The target is a YhbY family RNA-binding protein from Gammaproteobacteria.

Target sequence: MNLTEKHKKQLRKLGHSLKPVVIIAGQGLKETVIDATNEALDAHELIKIRLRAGDRDERKQILESLTEQTAATLVGQIGFTALLFRRNRKKPKIDFAKRS

Starting minibinder sequence: MSDEEIRREVERELRELFERYFSEEEYREVMEAIKGESARTQRRVLEDVKQAVKDLREEPEVKYVIVAVNPNTALVMRMEDGKPRLRVDR

Structure prediction before any mutation:
Amino acid sequence: MNLTEKHKKQLRKLGHSLKPVVIIAGQGLKETVIDATNEALDAHELIKIRLRAGDRDERKQILESLTEQTAATLVGQIGFTALLFRRNRKKPKIDFAKRS
Amino acid sequence: MSDEEIRREVERELRELFERYFSEEEYREVMEAIKGESARTQRRVLEDVKQAVKDLREEPEVKYVIVAVNPNTALVMRMEDGKPRLRVDR
Repeated sequence: MNLTEKHKKQLRKLGHSLKPVVIIAGQGLKETVIDATNEALDAHELIKIRLRAGDRDERKQILESLTEQTAATLVGQIGFTALLFRRNRKKPKIDFAKRS
Repeated sequence: MSDEEIRREVERELRELFERYFSEEEYREVMEAIKGESARTQRRVLEDVKQAVKDLREEPEVKYVIVAVNPNTALVMRMEDGKPRLRVDR
């Protein structure tokens, strides 16, 4: 599902007050990080993660690999936090229709 | 501070932390996971574990804290039944 820029803006507003659900300390992307992220996306569709290590390029590479492997969309990033979205097709949770 | 002094401090601090929050088995697994790492890496892992315990206890929304030891080994930390838990993932 391709998100419009309008929907991404709505998701960033919703995510502003979220607390991280997954924190990654140190370098590298293990399958466990992917599994934890998948579990959180299934539960909430919109999650915040914190990357507590690496330089900017390493964080970018981790985020690119993570979004690719979870099929999530990166809807926002500020500093060491990233906001990820993935629709739960079986049990949708976030409704865009009434937020425009 | 010498590498040997750093390693002794890490072992002491990890022991104290684990006696308070974790099992003897969890402590032993972490010590095995970091045993071959540099003193600097051992200290970094110690500091990351200390922060992870704080994160899990103070932030109920945090489900997982994953502390990388090296490219092949991570510590997976989460709250279970109100108590922090840790396993080594290889």

All structures and binding effects here are model predictions, and experiments might show otherwise.

The first step combined D48L, A68D and V76T, and the binder was predicted to hold the target less avidly than the starting design. In the binder's third helix, Leu48 touched target Ala25 as the aspartate had. On its first strand, Asp68 added a salt bridge to target Lys30 and a hydrogen bond to the Gln27 backbone, while second-strand Thr76 hydrogen-bonded to target Thr32. The new polar bonds may not have repaid the cost of shedding water.

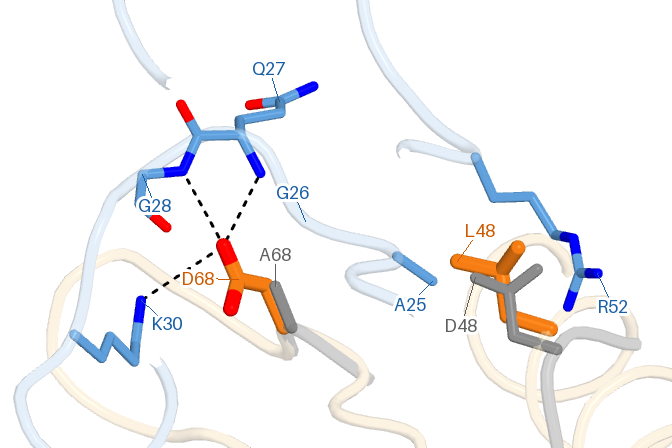
A68D and D48L near target Ala25, Gln27 and Lys30, with old side chains gray, new ones orange and target residues blue. Throughout, dashed lines are the polar contacts of just the one model drawn; the description keeps to bonds found in a majority of the models.

Per the model, the loop mutations E59R and K63R probably lowered affinity. Arg63 kept the backbone bond to target Val21 and gained a salt bridge with Glu39. However, Arg59 replaced a glutamate that had no steady contact and put positive charge near target Arg50, so repulsion may have outweighed the gain.

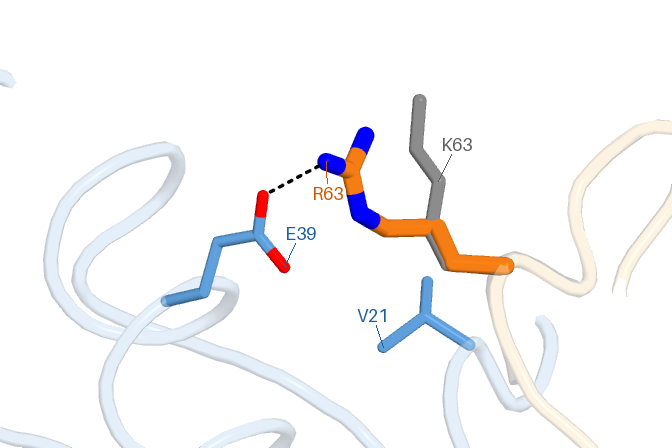
K63R with target Val21 and Glu39.

K63A, V67N and D89E appeared to impair predicted binding severely. Binder Lys63 had bonded to the target Val21 backbone, first-strand Val67 had grazed Ala25, and third-strand Asp89 had rested against Thr32. The model could not place the variant reliably, leaving the cause open.

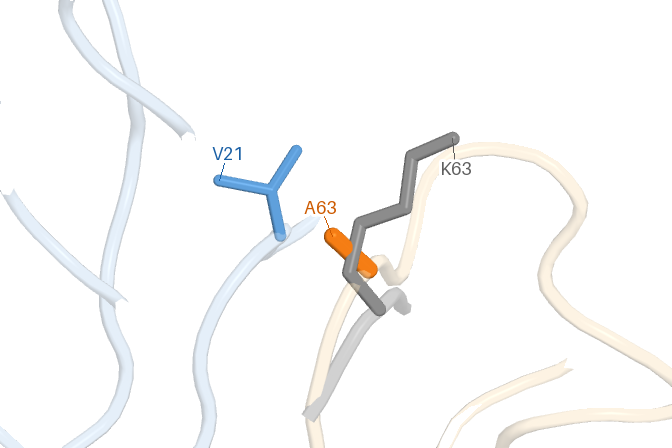
K63A with target Val21.

With V65A, I66V and V76P, the binder was expected to bind far less avidly, and no dependable complex emerged. Binder Val65 and Ile66, in the first strand, had covered target Ile23 and Val33, and Val76 had met Thr32. Shorter side chains offer less nonpolar surface, and proline may have disrupted the second strand.

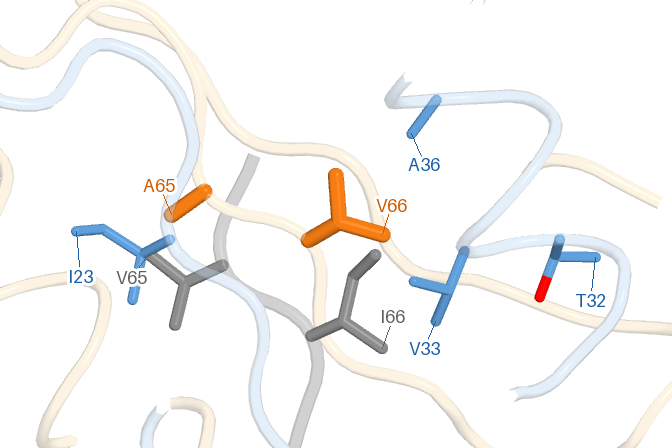
I66V and V65A near target Ile23, Thr32 and Val33.

According to the model, the loop mutations E59S and E61R probably lowered affinity sharply, and the binder's position became uncertain. Its Glu59 had lacked a steady partner, but Glu61 had lain against target Lys19, where an arginine could be repelled.

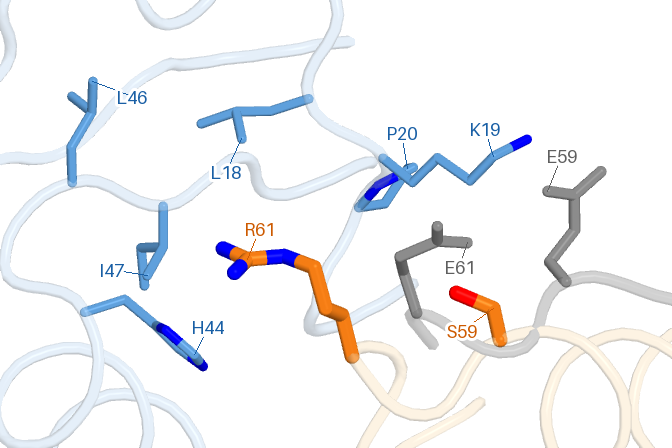
E61R and E59S near target Lys19 and Pro20.

Q51D, V62L and Y64L seemed to do great harm to modelled binding. In the third helix, residue 51 still only brushed target Arg52, while loop residue Leu62 extended its contact from target Ile23 to Val21 and Val22. First-strand Leu64 kept the backbone bonds to target Val21 and Ile23 but lost the tyrosine's packing and hydrogen bond with Glu39, a plausible source of the decline.

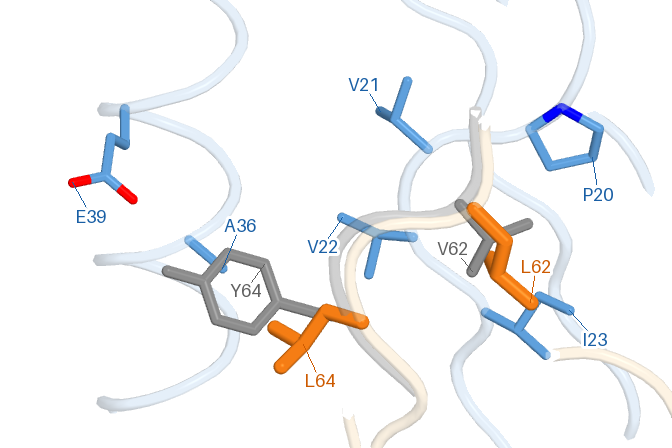
Y64L and V62L with target Val21, Val22, Ile23 and Glu39.

The binder with E13R and V65F was predicted to bind more avidly, and it became the best design so far. Residue 13, in the first helix, had no steady target contact in either form. Where Val65 had touched only target Ile23, the phenylalanine also reached Ala25 and Arg52, and binder Asp55 gained a salt bridge with target Arg50. The broader coverage may have helped, though neither mutation was tested alone.

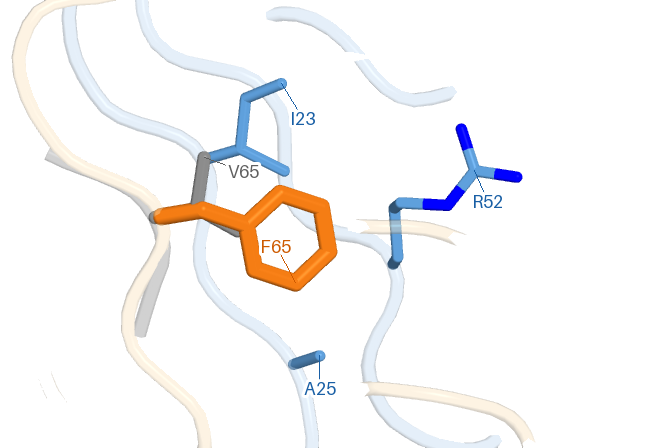
V65F with target Ile23, Ala25 and Arg52.

Per the model, Y27F, F65V and M77L probably reduced affinity. Binder residues 27 and 77, in the second helix and second strand, stayed clear of the target. Restoring Val65 gave up the contacts with target Ala25 and Arg52, and the Asp55 bridge to Arg50 disappeared, as did some contact with Thr32. These losses could account for the result, as could changes within the binder's fold.

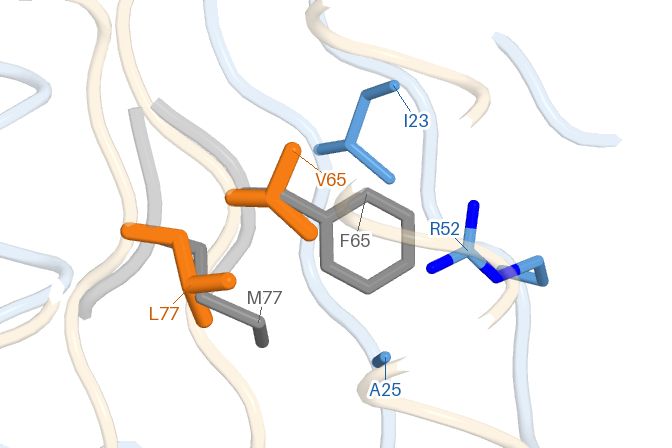
F65V and M77L, with target Ile23, Ala25 and Arg52.

K63Y, I66Y and N72W appeared to weaken computed binding greatly. Binder Lys63 had lain on target Val21, Ile66 on Thr32 and Val33, and loop residue Asn72 at the fringe of Lys30. The new aromatic groups may have been hard to accommodate together, but no trustworthy arrangement was found to show this.

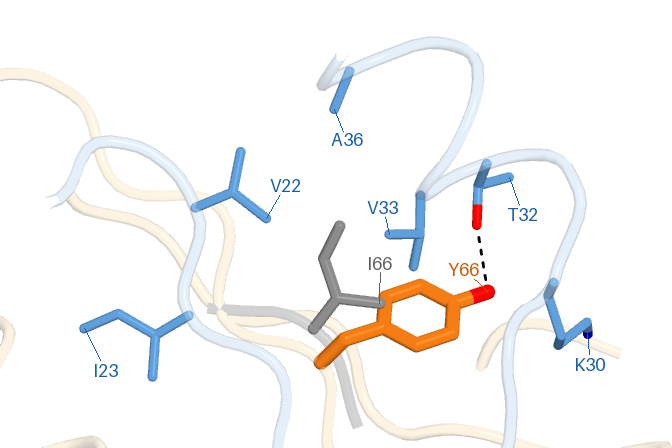
I66Y near target Thr32, Val33 and Ala36.

With I66L and P71A, the binder was expected to bind far less avidly and could not be docked with certainty. Leucine suits a strand less well than the isoleucine that had met target Thr32 and Val33. Binder Pro71 had only skimmed target Lys30, but it may have stiffened its own loop.

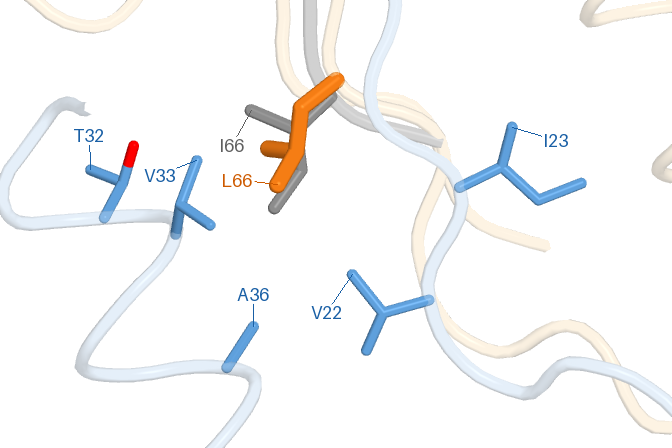
I66L near target Thr32 and Val33.

The model indicated that R40K, V62K and A74V probably cut affinity steeply, again without a credible complex. Binder Arg40, in the third helix, had made no steady contact, and second-strand Ala74 had touched target Lys30. Val62 had sat against target Ile23, a nonpolar partner likely to suit lysine poorly.

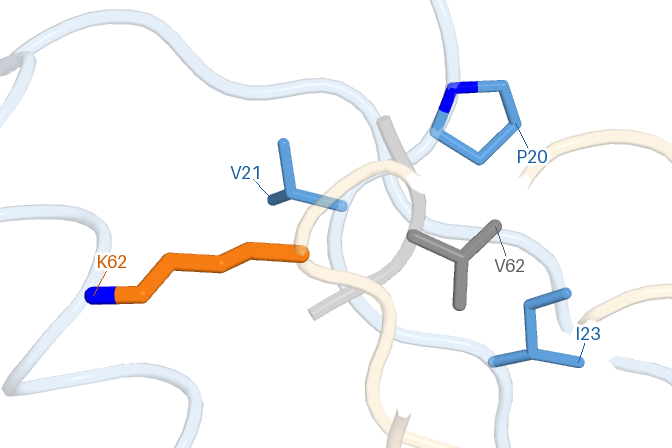
V62K, laid onto the earlier design's pose, with target Pro20, Val21 and Ile23.

Y64F, I66V and D89E appeared to impair predicted binding heavily, leaving the binder's placement unresolved. These mutations removed the hydroxyl that had bonded to target Glu39, trimmed the side chain over Val33, and lengthened the acid that had bonded to Thr32. Each was chemically modest, and their separate costs remained unknown.

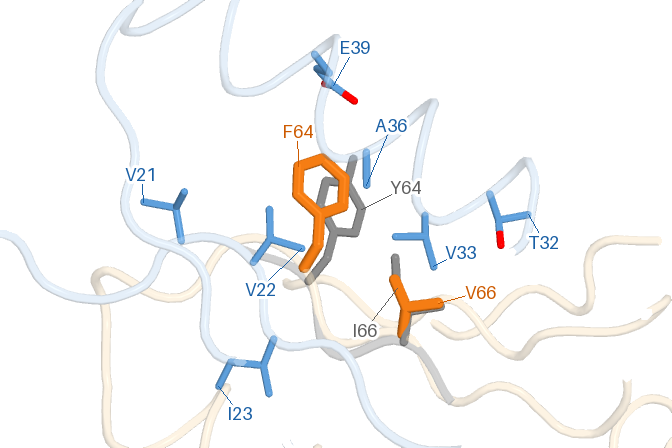
I66V and Y64F with target Val33, Ala36 and Glu39.

The binder with K50M, F65V and A68V was predicted to bind far more avidly, and it became the best design so far, retaining Arg13. Third-helix residue 50 had no steady target contact before or after, and Val65 again touched only target Ile23. Val68 kept the backbone bonds to target Ala25 and Gln27 and added packing against Gln27, while binder Lys63 gained a salt bridge with target Glu39. Valine favors strands and may have steadied this end of the pairing, although the credit belonged to the whole set. Phe65 was evidently dispensable in this setting.

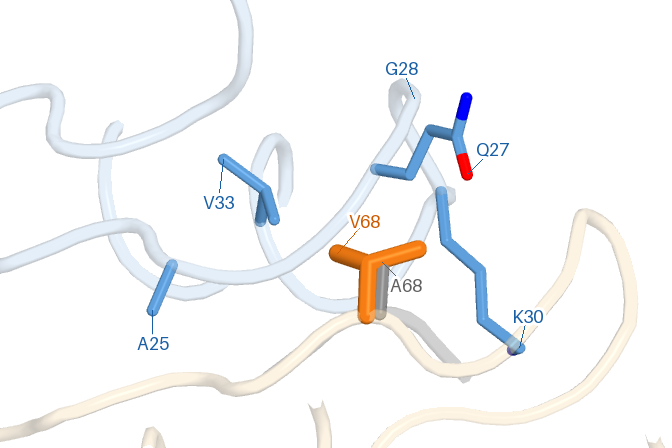
A68V with target Ala25, Gln27 and Gly28.

Per the model, E61Q and A74I probably lowered affinity a great deal. Gln61 still met target Lys19, but without a complementary charge, and Ile74 reached target Lys30 as well as Thr32. Binder Asp48 lost its bond to the target Gly26 backbone, Lys63 its bridge to Glu39, and Ile66 its contact with Thr32. The added bulk may have shifted the interface.

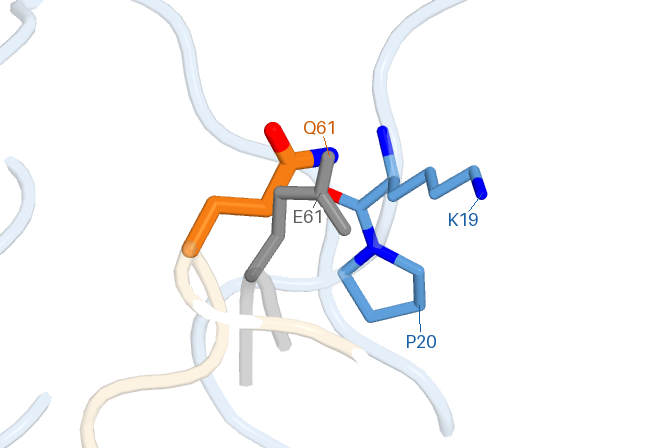
E61Q with target Lys19 and Pro20.

E59I and I66F appeared to have little effect on predicted binding and were not kept. Binder residue 59 traded a salt bridge with target Arg50, present in the best design so far, for packing against Lys19 and Pro20. Phe66 kept the isoleucine's contacts and also reached target Val22 and Ala36, but binder Tyr64 and Asp89 lost their hydrogen bonds to target Glu39 and Thr32. Gains and losses may have balanced, and bulk alone was apparently no obstacle at position 66.

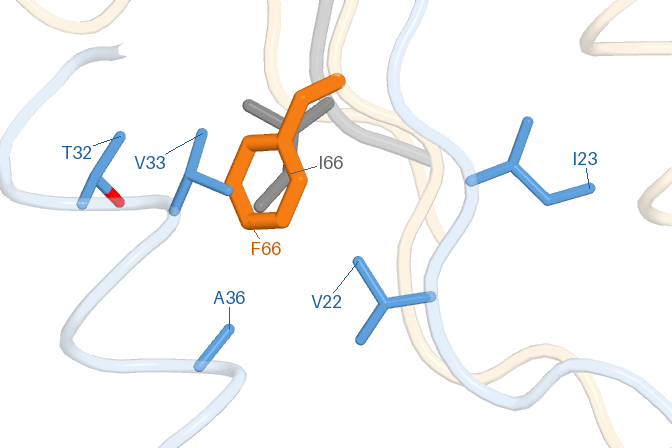
I66F with target Val22, Thr32, Val33 and Ala36.

With Y64T, V67L and P71V, the binder was expected to bind less avidly. Leu67 sat more fully on target Ala25, and residue 71 remained at the edge of Lys30. Thr64 preserved the backbone bonds but no longer reached target Ala36 or Glu39, again suggesting that the tyrosine side chain mattered.

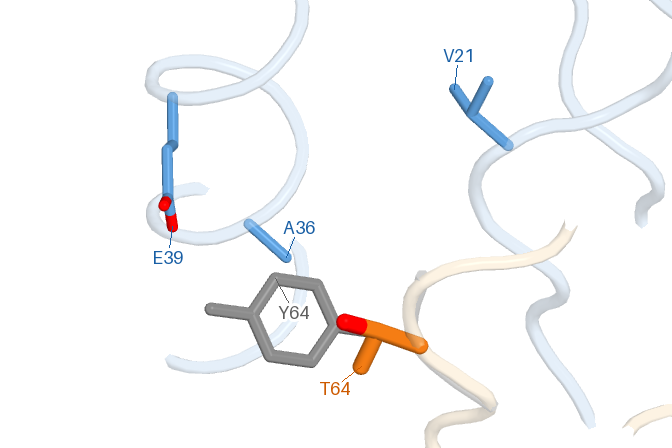
Y64T with target Val21, Ala36 and Glu39.

According to the model, E59I and N70Q probably left affinity about unchanged, so they were not adopted. Ile59 again exchanged the bridge to target Arg50 for contact with Lys19 and Pro20, while first-strand Gln70 lost the asparagine's faint contact with target Lys30. The loop seemed to accept either a charge pair or nonpolar packing.

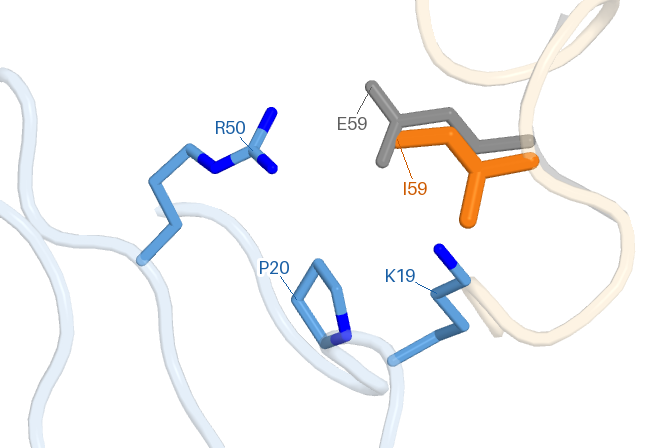
E59I with target Lys19, Pro20 and Arg50.

The best design overall came from the step that made K50M, F65V and A68V. It differed from the start by E13R, K50M and A68V, and was predicted to bind far more strongly, with a confidently modelled interface.

Final sequence: MSDEEIRREVERRLRELFERYFSEEEYREVMEAIKGESARTQRRVLEDVMQAVKDLREEPEVKYVIVVVNPNTALVMRMEDGKPRLRVDR

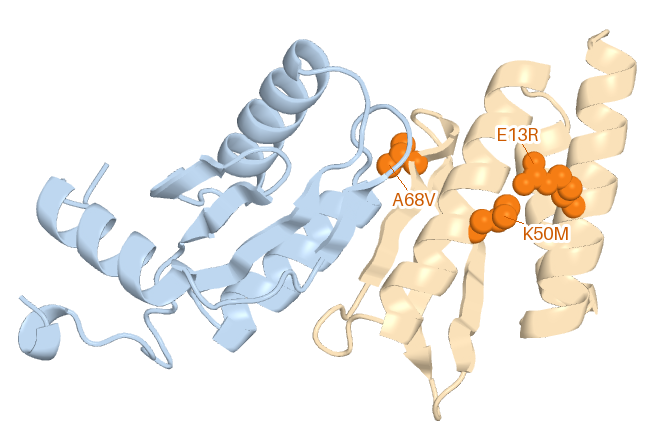
The whole final complex, with the target pale blue, the binder pale orange and side chains that differ from the start as orange spheres.

The predictions favored a binder that paired residues 63 to 68, through their backbone, with target Val21, Ile23, Ala25 and Gln27. Along this edge they favored tyrosine at 64 for target Ala36 and Glu39, nonpolar residues at 62 and 65 over Ile23, isoleucine or phenylalanine at 66 over Thr32 and Val33, and valine at 68 beside Gln27. Around it, the best design kept complementary charges: binder Asp55, Glu59, Glu61, Lys63 and Asp89 faced target Arg52, Arg50, Lys19, Glu39 and Lys30, respectively, though isoleucine also served at 59.

Since mutations always came in groups, the cautions are inferences. The predictions disfavored designs that put positive charge near target Lys19 or Arg50, placed a charge at binder position 62 or 68, replaced Tyr64 or Glu61, shortened Ile66, or enlarged Ala74.